The target is the UPF0145 protein C1880_03110, from the Terrabacteria group, and the sequence used may be one domain of it. The site consists mainly of one face of a helix and the neighbouring N-terminal strand.

Target: MIVTSADVVPGQNVQVLGLVRGNIVTSRHIGRDMMAGMKELVGGEIKSYTEMTDQARTVAEDRMIAEAERLGADAVVAMRFSSGSINPGTIEMLAYGTAVKFV

Starting binder, a nanobody: QVQLQESGGGLVQAGGSLRLSCAVSGSFGEIRFRDWYRQAPGKQRELVASLLSFGIPTYADSVKGRFTITRDNAKNTVYLQMNSLKPEDTAVYYCHALLRGAGNSDRFEIYWGQGTQVTVSS

In silico complex, binder last:
């Protein structure tokens, strides 16, 4: 299965199967055990938050791909990530796109 | 070519235990997730347990507290430890995986194993 942020797959005509999405909700407080003994890096990066949000993007993308598989998709086009604060210390990571079949 | 090979199925008495294994072999970039599904005769295939990226496990309600999914990254193998087995757990168990294609591919590949029979007698 191809996953792309492009609106098309070059050289392919497509049938739209539907919108697909995956999400995860995570909390900075839940990540405390992962951050035990950690130090913030000098230079403005909070490495523990970088790792947490990377994991969230991966899980969200994987859940979106699983939905596309259930539809019989050959690709997900126009794929986007979106993140938002639900409340202080809690974020949602969303992956979404259009599942398509090659014709 | 990528292959998923299940093992560890068999016949066991109710209350017994089995450990299933699923080894991933072949050419691939990374393993994204691995699941266990089961299908009893005359029923639809159902999700039993998932091992999400980074080792996050999830379980169907019918197996919570009895089944445990784990992994050995060095062997590209996922395990399903099945304890306190019931006759209702009798099914063919399938390994299912999402992999990134070999190299820096933008392609994702989905594979199913051939299945392993688990039979729980009363």
């Amino acid at each position: 299965m191809i996953v792309t942020s492009a609106d098309v797959v070059p050289g392919q005509n497509v049938q739209v199967l539907g919108l697909v999405r995956g999400n995860i909700v995570t909390s900075r407080h839940i990540g405390r055990d992962m951050m035990a003994g950690m130090k913030e890096l000098v230079g403005g990066e909070i490495k523990s938050y970088t790792e947490m949000t990377d994991q969230a993007r991966t899980v969200a993308e994987d859940r979106m791909i699983a939905e596309a598989e259930r539809l019989g998709a050959d690709a997900v086009v126009a794929m986007r990530f979106s993140s938002g604060s639900i409340n202080p210390g809690t974020i949602e990571m969303l992956a979404y796109g259009t599942a398509v079949k090659f014709v | 070519q990528v292959q998923l090979q299940e093992s560890g199925g068999g016949l066991v008495q109710a209350g017994g235990s089995l450990r299933l294994s699923c080894a991933v072999s072949g050419s691939f970039g990374e393993i994204r997730f691995r699941d266990w599904y089961r299908q009893a005769p005359g029923k639809q295939r159902e999700l039993v347990a998932s091992l999400l990226s980074f080792g996050i496990p999830t379980y169907a309600d019918s197996v919570k507290g009895r089944f445990t999914i784990t992994r050995d990254n060095a062997k590209n193998t996922v395990y399903l430890q099945m304890n306190s087995l019931k006759p209702e757990d009798t099914a063919v168990y399938y390994c299912h995986a999402l992999l990134r294609g070999a190299g820096n591919s933008d392609r994702f590949e989905i594979y199913w194993g051939q299945g392993t029979q688990v039979t729980v007698s009363s």

Residues are numbered sequentially along each chain, not by an antibody scheme. All structures and binding changes here are computed, not measured. Each trial makes one substitution in the binder and is compared with the working design, the best so far.

Q: The binder's L52, in CDR2, only grazes target V59 and R63. Is L52E predicted to improve complementarity with the target?

A: Yes, predicted binding improves, and L52E enters the working design. E52 forms a salt bridge with target R63, and this pairing of opposite charges probably explains the gain. In CDR3, binder D106 also gains a backbone hydrogen bond with target V3, and binder F108 meets target E61.

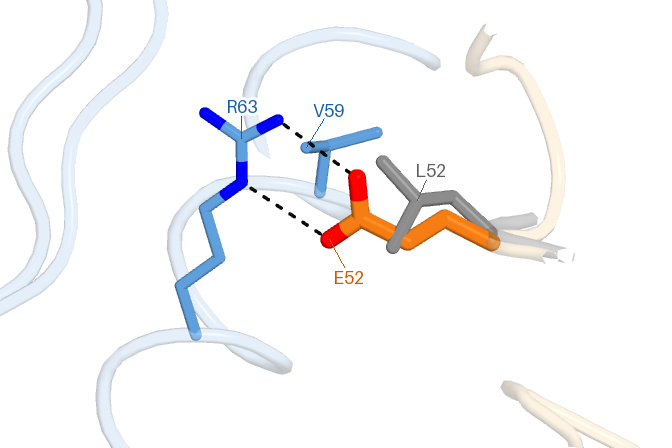
L52E near target V59 and R63, with the old side chain gray, the new one orange and target residues blue. Only one of the repeated predictions is pictured each time, with dashes for its possible hydrogen bonds; the text follows the consensus of the predictions, so the two can differ.

Q: The binder's D106 now has that backbone-to-backbone hydrogen bond with target V3. Should D106L be considered a downgrade?

A: No, the prediction is essentially a lateral move, and D106 stays. L106 makes no lasting contact with the target, which suggests that the hydrogen bond contributes little.

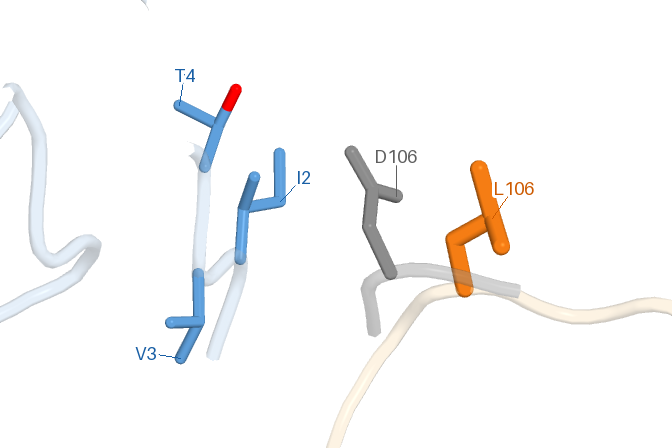
D106L beside target I2, V3 and T4.

Q: The binder's I110, in CDR3, rests against target E69. Does I110T enhance modelled binding?

A: No, modelled binding is about the same, so I110 remains. T110 keeps the contact and adds a hydrogen bond to target E69. Binder E109 gains a hydrogen bond to the backbone of target M1, while binder F108 loses touch with target E61. These gains and losses may cancel.

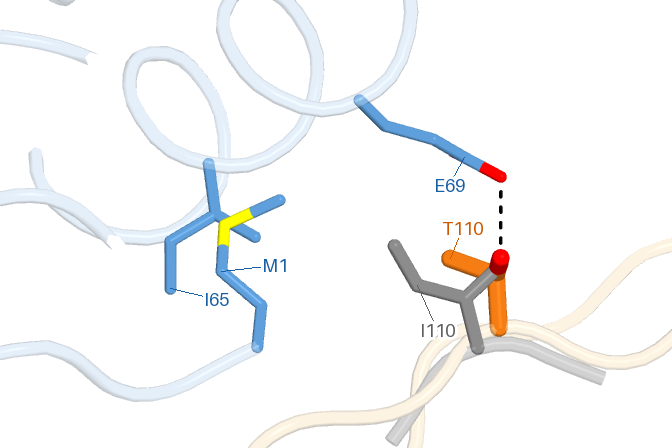
I110T with target M1, I65 and E69.

Q: The binder's F54, in CDR2, lies against Q55, T58 and V59 on the target helix. Is F54Q expected to compromise binding?

A: Yes, predicted binding is severely compromised, and F54 is kept. The variant cannot be placed on the target with confidence, so its contacts are unknown. The aromatic ring probably covers this patch of helix in a way that flexible, polar glutamine cannot.

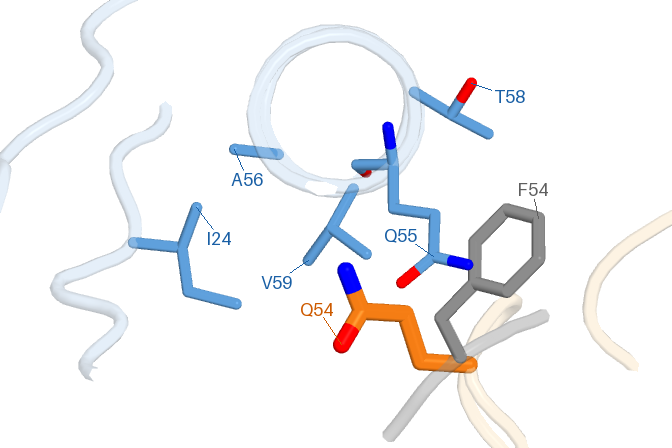
F54Q, laid onto the earlier design's pose, with target I24, Q55, A56, T58 and V59.

Q: The binder's P57, also in CDR2, has no regular contact with the target. With P57A, does the modelled binder hold on as well as before?

A: Yes, and even better, so P57A joins the working design. A57 does not engage the target either, but its neighbour, binder I56, now meets target V59. The effect seems indirect: removing proline's backbone constraint may let the loop settle against the helix.

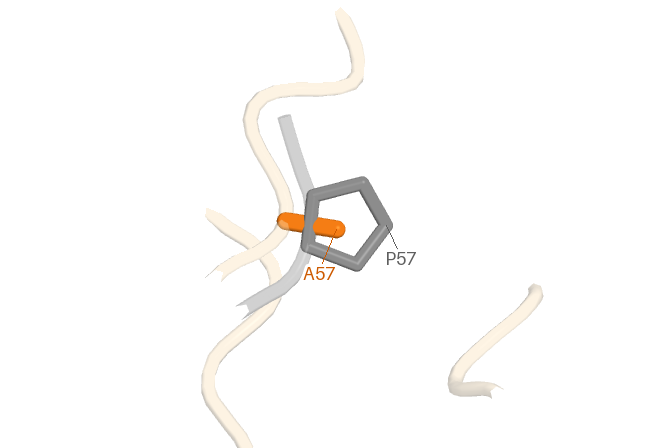
P57A, with no target residue close enough to be drawn.

Q: With A57 in place, binder D106 still pairs its backbone with that of target V3. Does D106L improve predicted complementarity in this setting?

A: No, predicted binding is again essentially unchanged, and the substitution is not kept. As before, L106 finds no consistent partner on the target, and losing the hydrogen bond seems to cost little.

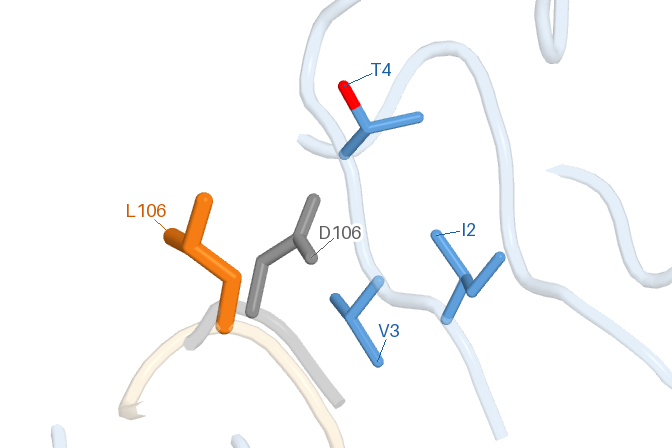
D106L in the A57 design, beside target I2, V3 and T4.

Q: The binder's F33, in CDR1, touches target D62 and A66. Would F33V be a downgrade from the working design?

A: No, it is a predicted upgrade, and V33 is carried forward. Valine keeps the contact with target D62 and gives up the one with A66. The contacts alone do not explain the gain, though a smaller side chain may fit more easily against the helix.

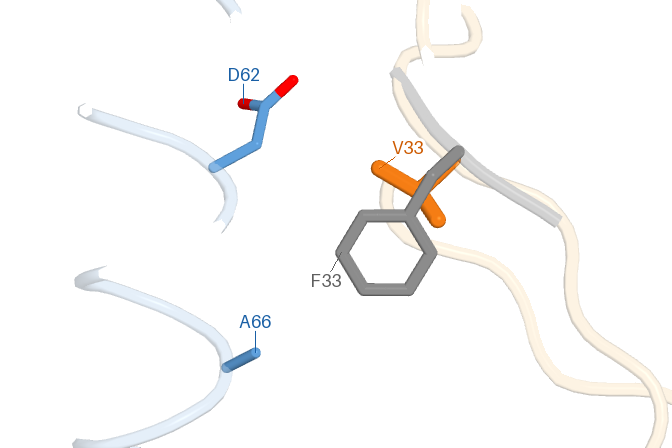
F33V with target D62 and A66.

Q: The binder's L98, in CDR3, sits against target D62 and I65. Is L98K computed to enhance binding?

A: No, computed binding drops sharply, and L98 stays. K98 merely brushes target D62, I65, A66 and E69. Despite the acidic residues nearby, lysine forms no salt bridge, so it probably gives up a snug nonpolar fit for nothing in return.

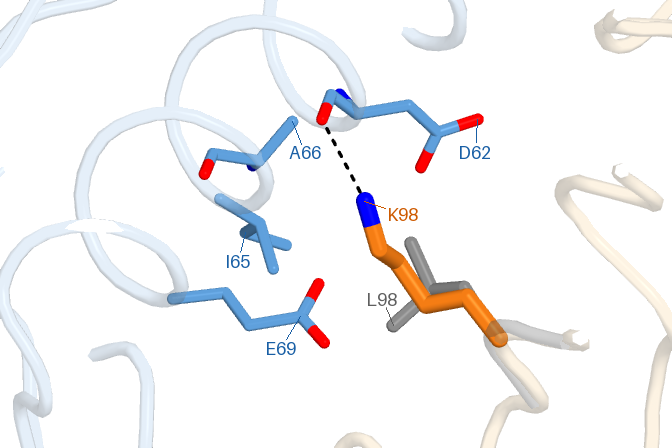
L98K among target D62, I65, A66 and E69.

Q: The binder's R32, in CDR1, forms salt bridges with target E61 and D62, hydrogen-bonds to the backbone of target T58, and lies against T58 and D62. Does R32K compromise predicted binding?

A: Yes, badly, and R32 is retained. K32 only leans on target D62. Binder S53 gains a hydrogen bond to that residue, but binder F108 loses target E61. Positive charge alone appears insufficient: arginine's broad guanidinium group can bond to several partners at once, which lysine's single amine does less readily.

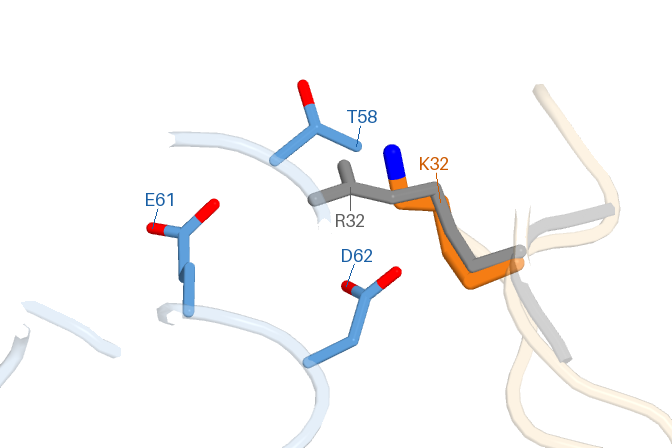
R32K with target T58, E61 and D62.

Q: The binder's E52 makes the salt bridge with target R63. Is the E52D variant expected to hold on as well as the working design?

A: No, it is predicted to hold on far less well, so E52 stays. D52 loses the bridge and hardly reaches target V59. Binder R32 also loses its hydrogen bond to target T58, and binder I56 its contact with target V59. Aspartate has the same charge but is one carbon shorter, probably too short to reach the arginine.

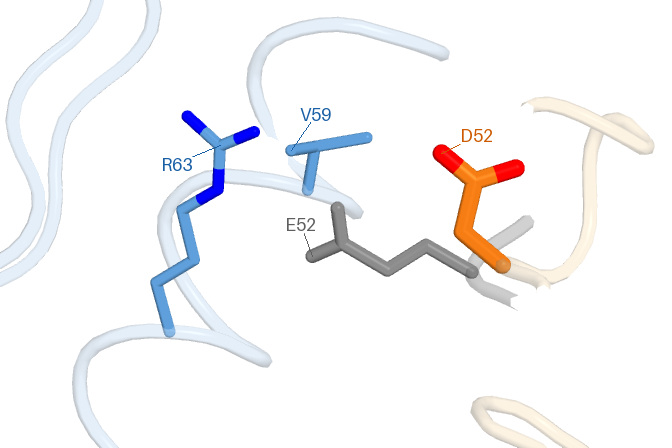
E52D near target V59 and R63.

Q: The binder's L98 still contacts target D62 and I65. Does L98R improve modelled complementarity?

A: No, modelled binding worsens, though less than with lysine, and L98 is kept. R98 touches target A66 and forms a salt bridge with target E69. Binder E52 adds close contact with target R63, and binder S53 hydrogen-bonds to target D62. These additions apparently fail to replace leucine's fit against the helix.

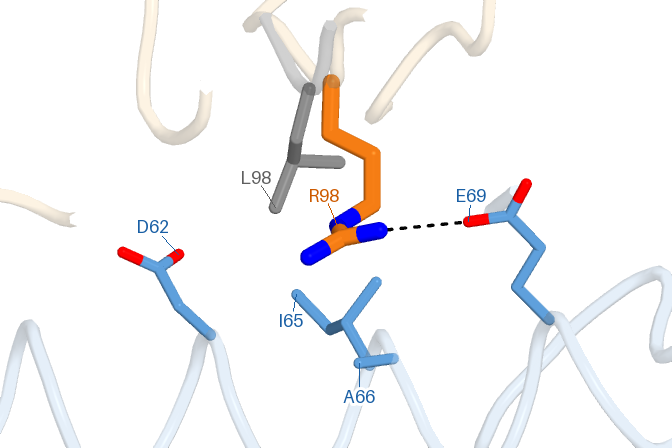
L98R among target D62, I65, A66 and E69.

Q: Should L98N, replacing the same leucine against target D62 and I65, be considered a downgrade?

A: Yes, it is a predicted downgrade and is set aside. N98 only skims those two residues. Binder E52 adds close contact with target R63, but binder R32 loses its hydrogen bond to target T58. Asparagine is near leucine in size and uncharged, so the common problem with all three replacements is probably polarity beside the target's hydrophobic I65.

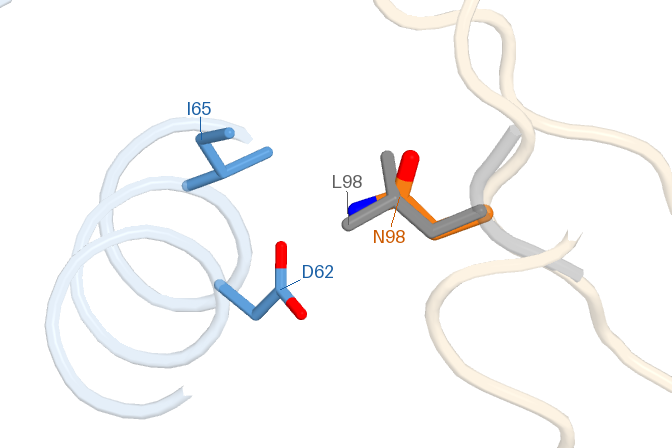
L98N with target D62 and I65.

Q: The binder's D106 meets the target through its backbone hydrogen bond with V3. Does D106Y enhance predicted binding?

A: No, predicted binding is essentially unaltered, and D106 remains. Y106 keeps the hydrogen bond and adds contact with target I2. With aspartate, leucine and tyrosine all faring alike, this side chain seems to matter little.

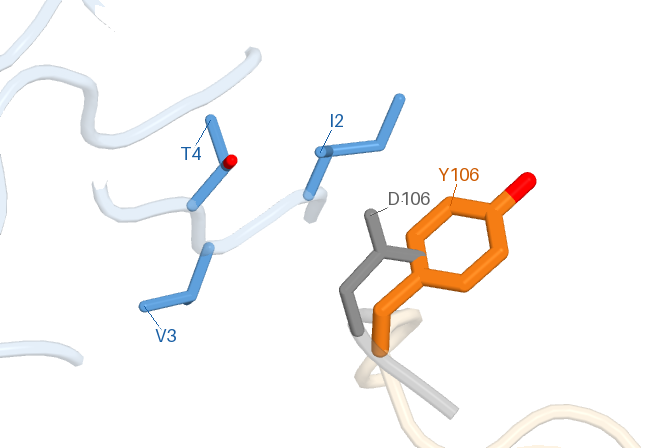
D106Y beside target I2, V3 and T4.

Q: The binder's R32 ties together target T58, E61 and D62. Is R32Y expected to compromise binding?

A: Yes, the predicted loss is large, and R32 stays. No reliable binding arrangement emerges for the variant. A rigid, uncharged tyrosine cannot form salt bridges and is presumably a poor match for the two acidic side chains.

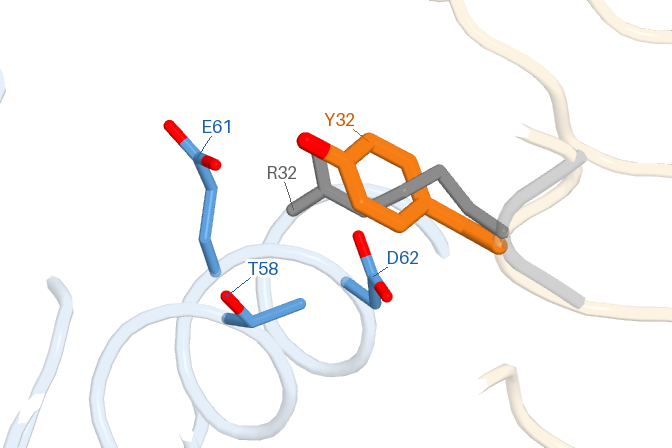
R32Y, laid onto the earlier design's pose, with target T58, E61 and D62.

Q: If R32N replaces that arginine and its bonds to target T58, E61 and D62, does the modelled binder hold on as well as before?

A: No, its modelled hold is much weaker, and the working design is unchanged. N32 touches and hydrogen-bonds to target D62, and binder S53 gains a hydrogen bond there too, but the salt bridges and the bond to T58 are gone. Short, neutral asparagine seems unable to span arginine's partners.

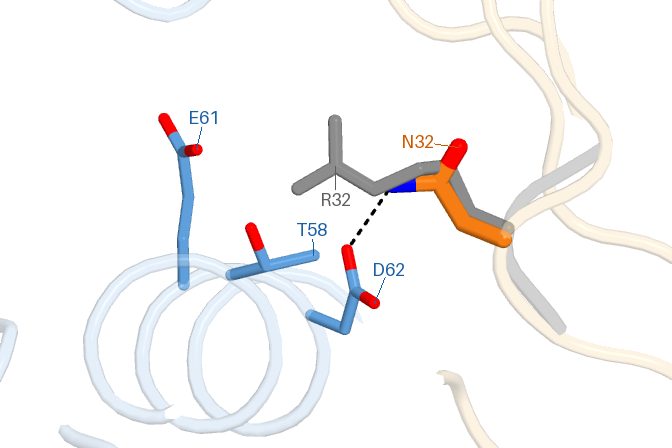
R32N with target T58, E61 and D62.

Q: The binder's F108, in CDR3, nestles against target V3, E61 and I65, and its backbone hydrogen-bonds to that of target M1. Does F108E improve predicted complementarity?

A: No, predicted binding worsens greatly, and F108 is kept. The variant has no dependable placement on the target. Glutamate would put a charge against hydrophobic V3 and I65, where the target's E61 could also repel it.

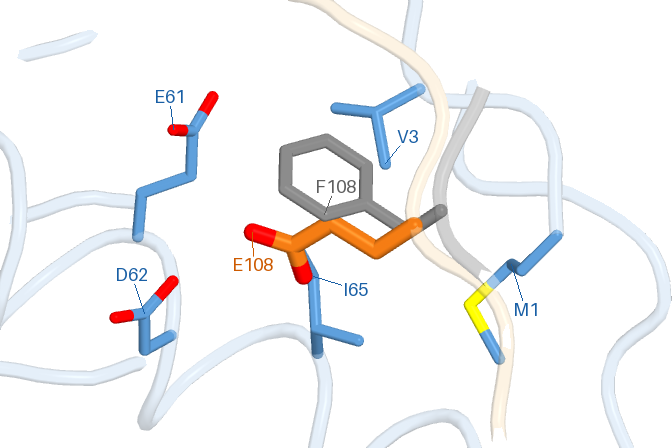
F108E, laid onto the earlier design's pose, with target M1, V3, E61, D62 and I65.

Q: The binder's E52 pairs with target R63. Would E52L, restoring the starting residue alongside V33 and A57, be a downgrade?

A: Yes, it is a large predicted downgrade, and E52 stays. L52 only grazes target V59 and R63. Binder R32 loses its hydrogen bond to target T58, and binder F54 and I56 both lose target V59. As with aspartate, losing the salt bridge seems to loosen neighbouring contacts too.

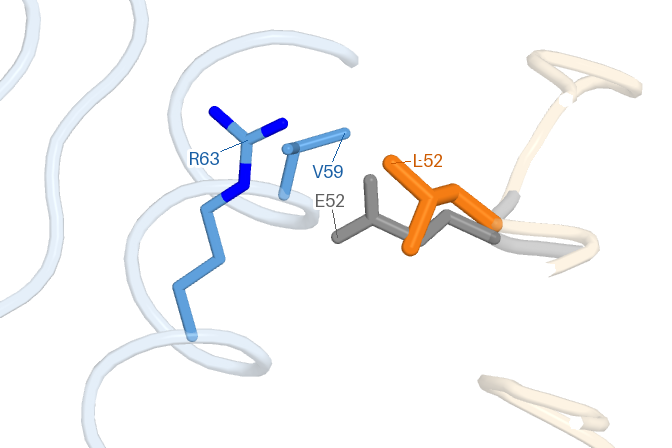
E52L near target V59 and R63.

The best design overall carries L52E, P57A and F33V. It is predicted to bind far better than the starting nanobody, with moderate confidence in the modelled interface.

Final binder: QVQLQESGGGLVQAGGSLRLSCAVSGSFGEIRVRDWYRQAPGKQRELVASLESFGIATYADSVKGRFTITRDNAKNTVYLQMNSLKPEDTAVYYCHALLRGAGNSDRFEIYWGQGTQVTVSS

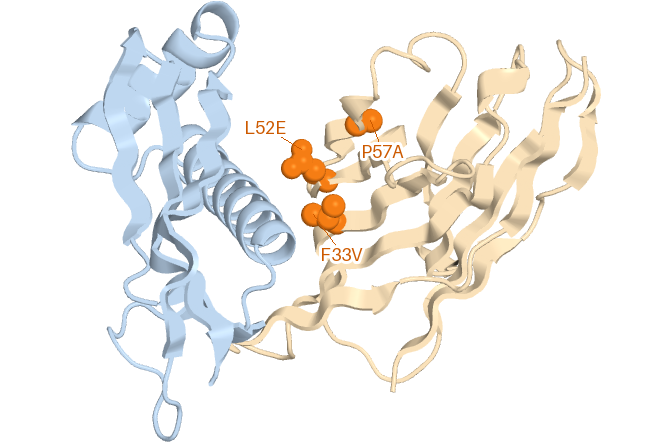
The whole final complex, with the target pale blue, the binder pale orange and side chains that differ from the start as orange spheres.

For this target, the predictions favor two charged anchors on the binder: arginine at 32 for target T58, E61 and D62, and glutamate at 52 for target R63. Around them they favor nonpolar side chains: F54 over target Q55, T58 and V59, L98 against target D62 and I65, and F108 between the target's strand and helix.

Valine is preferred to phenylalanine at binder position 33, and alanine to proline at 57, where the change brings binder I56 against target V59. Binder H96 and I110 meet target E69; position 96 is untested, while 110 and 106 tolerate the replacements tried. The predictions argue against polar or charged replacements at 54, 98 and 108, and against shortening either anchor, even when its charge is preserved.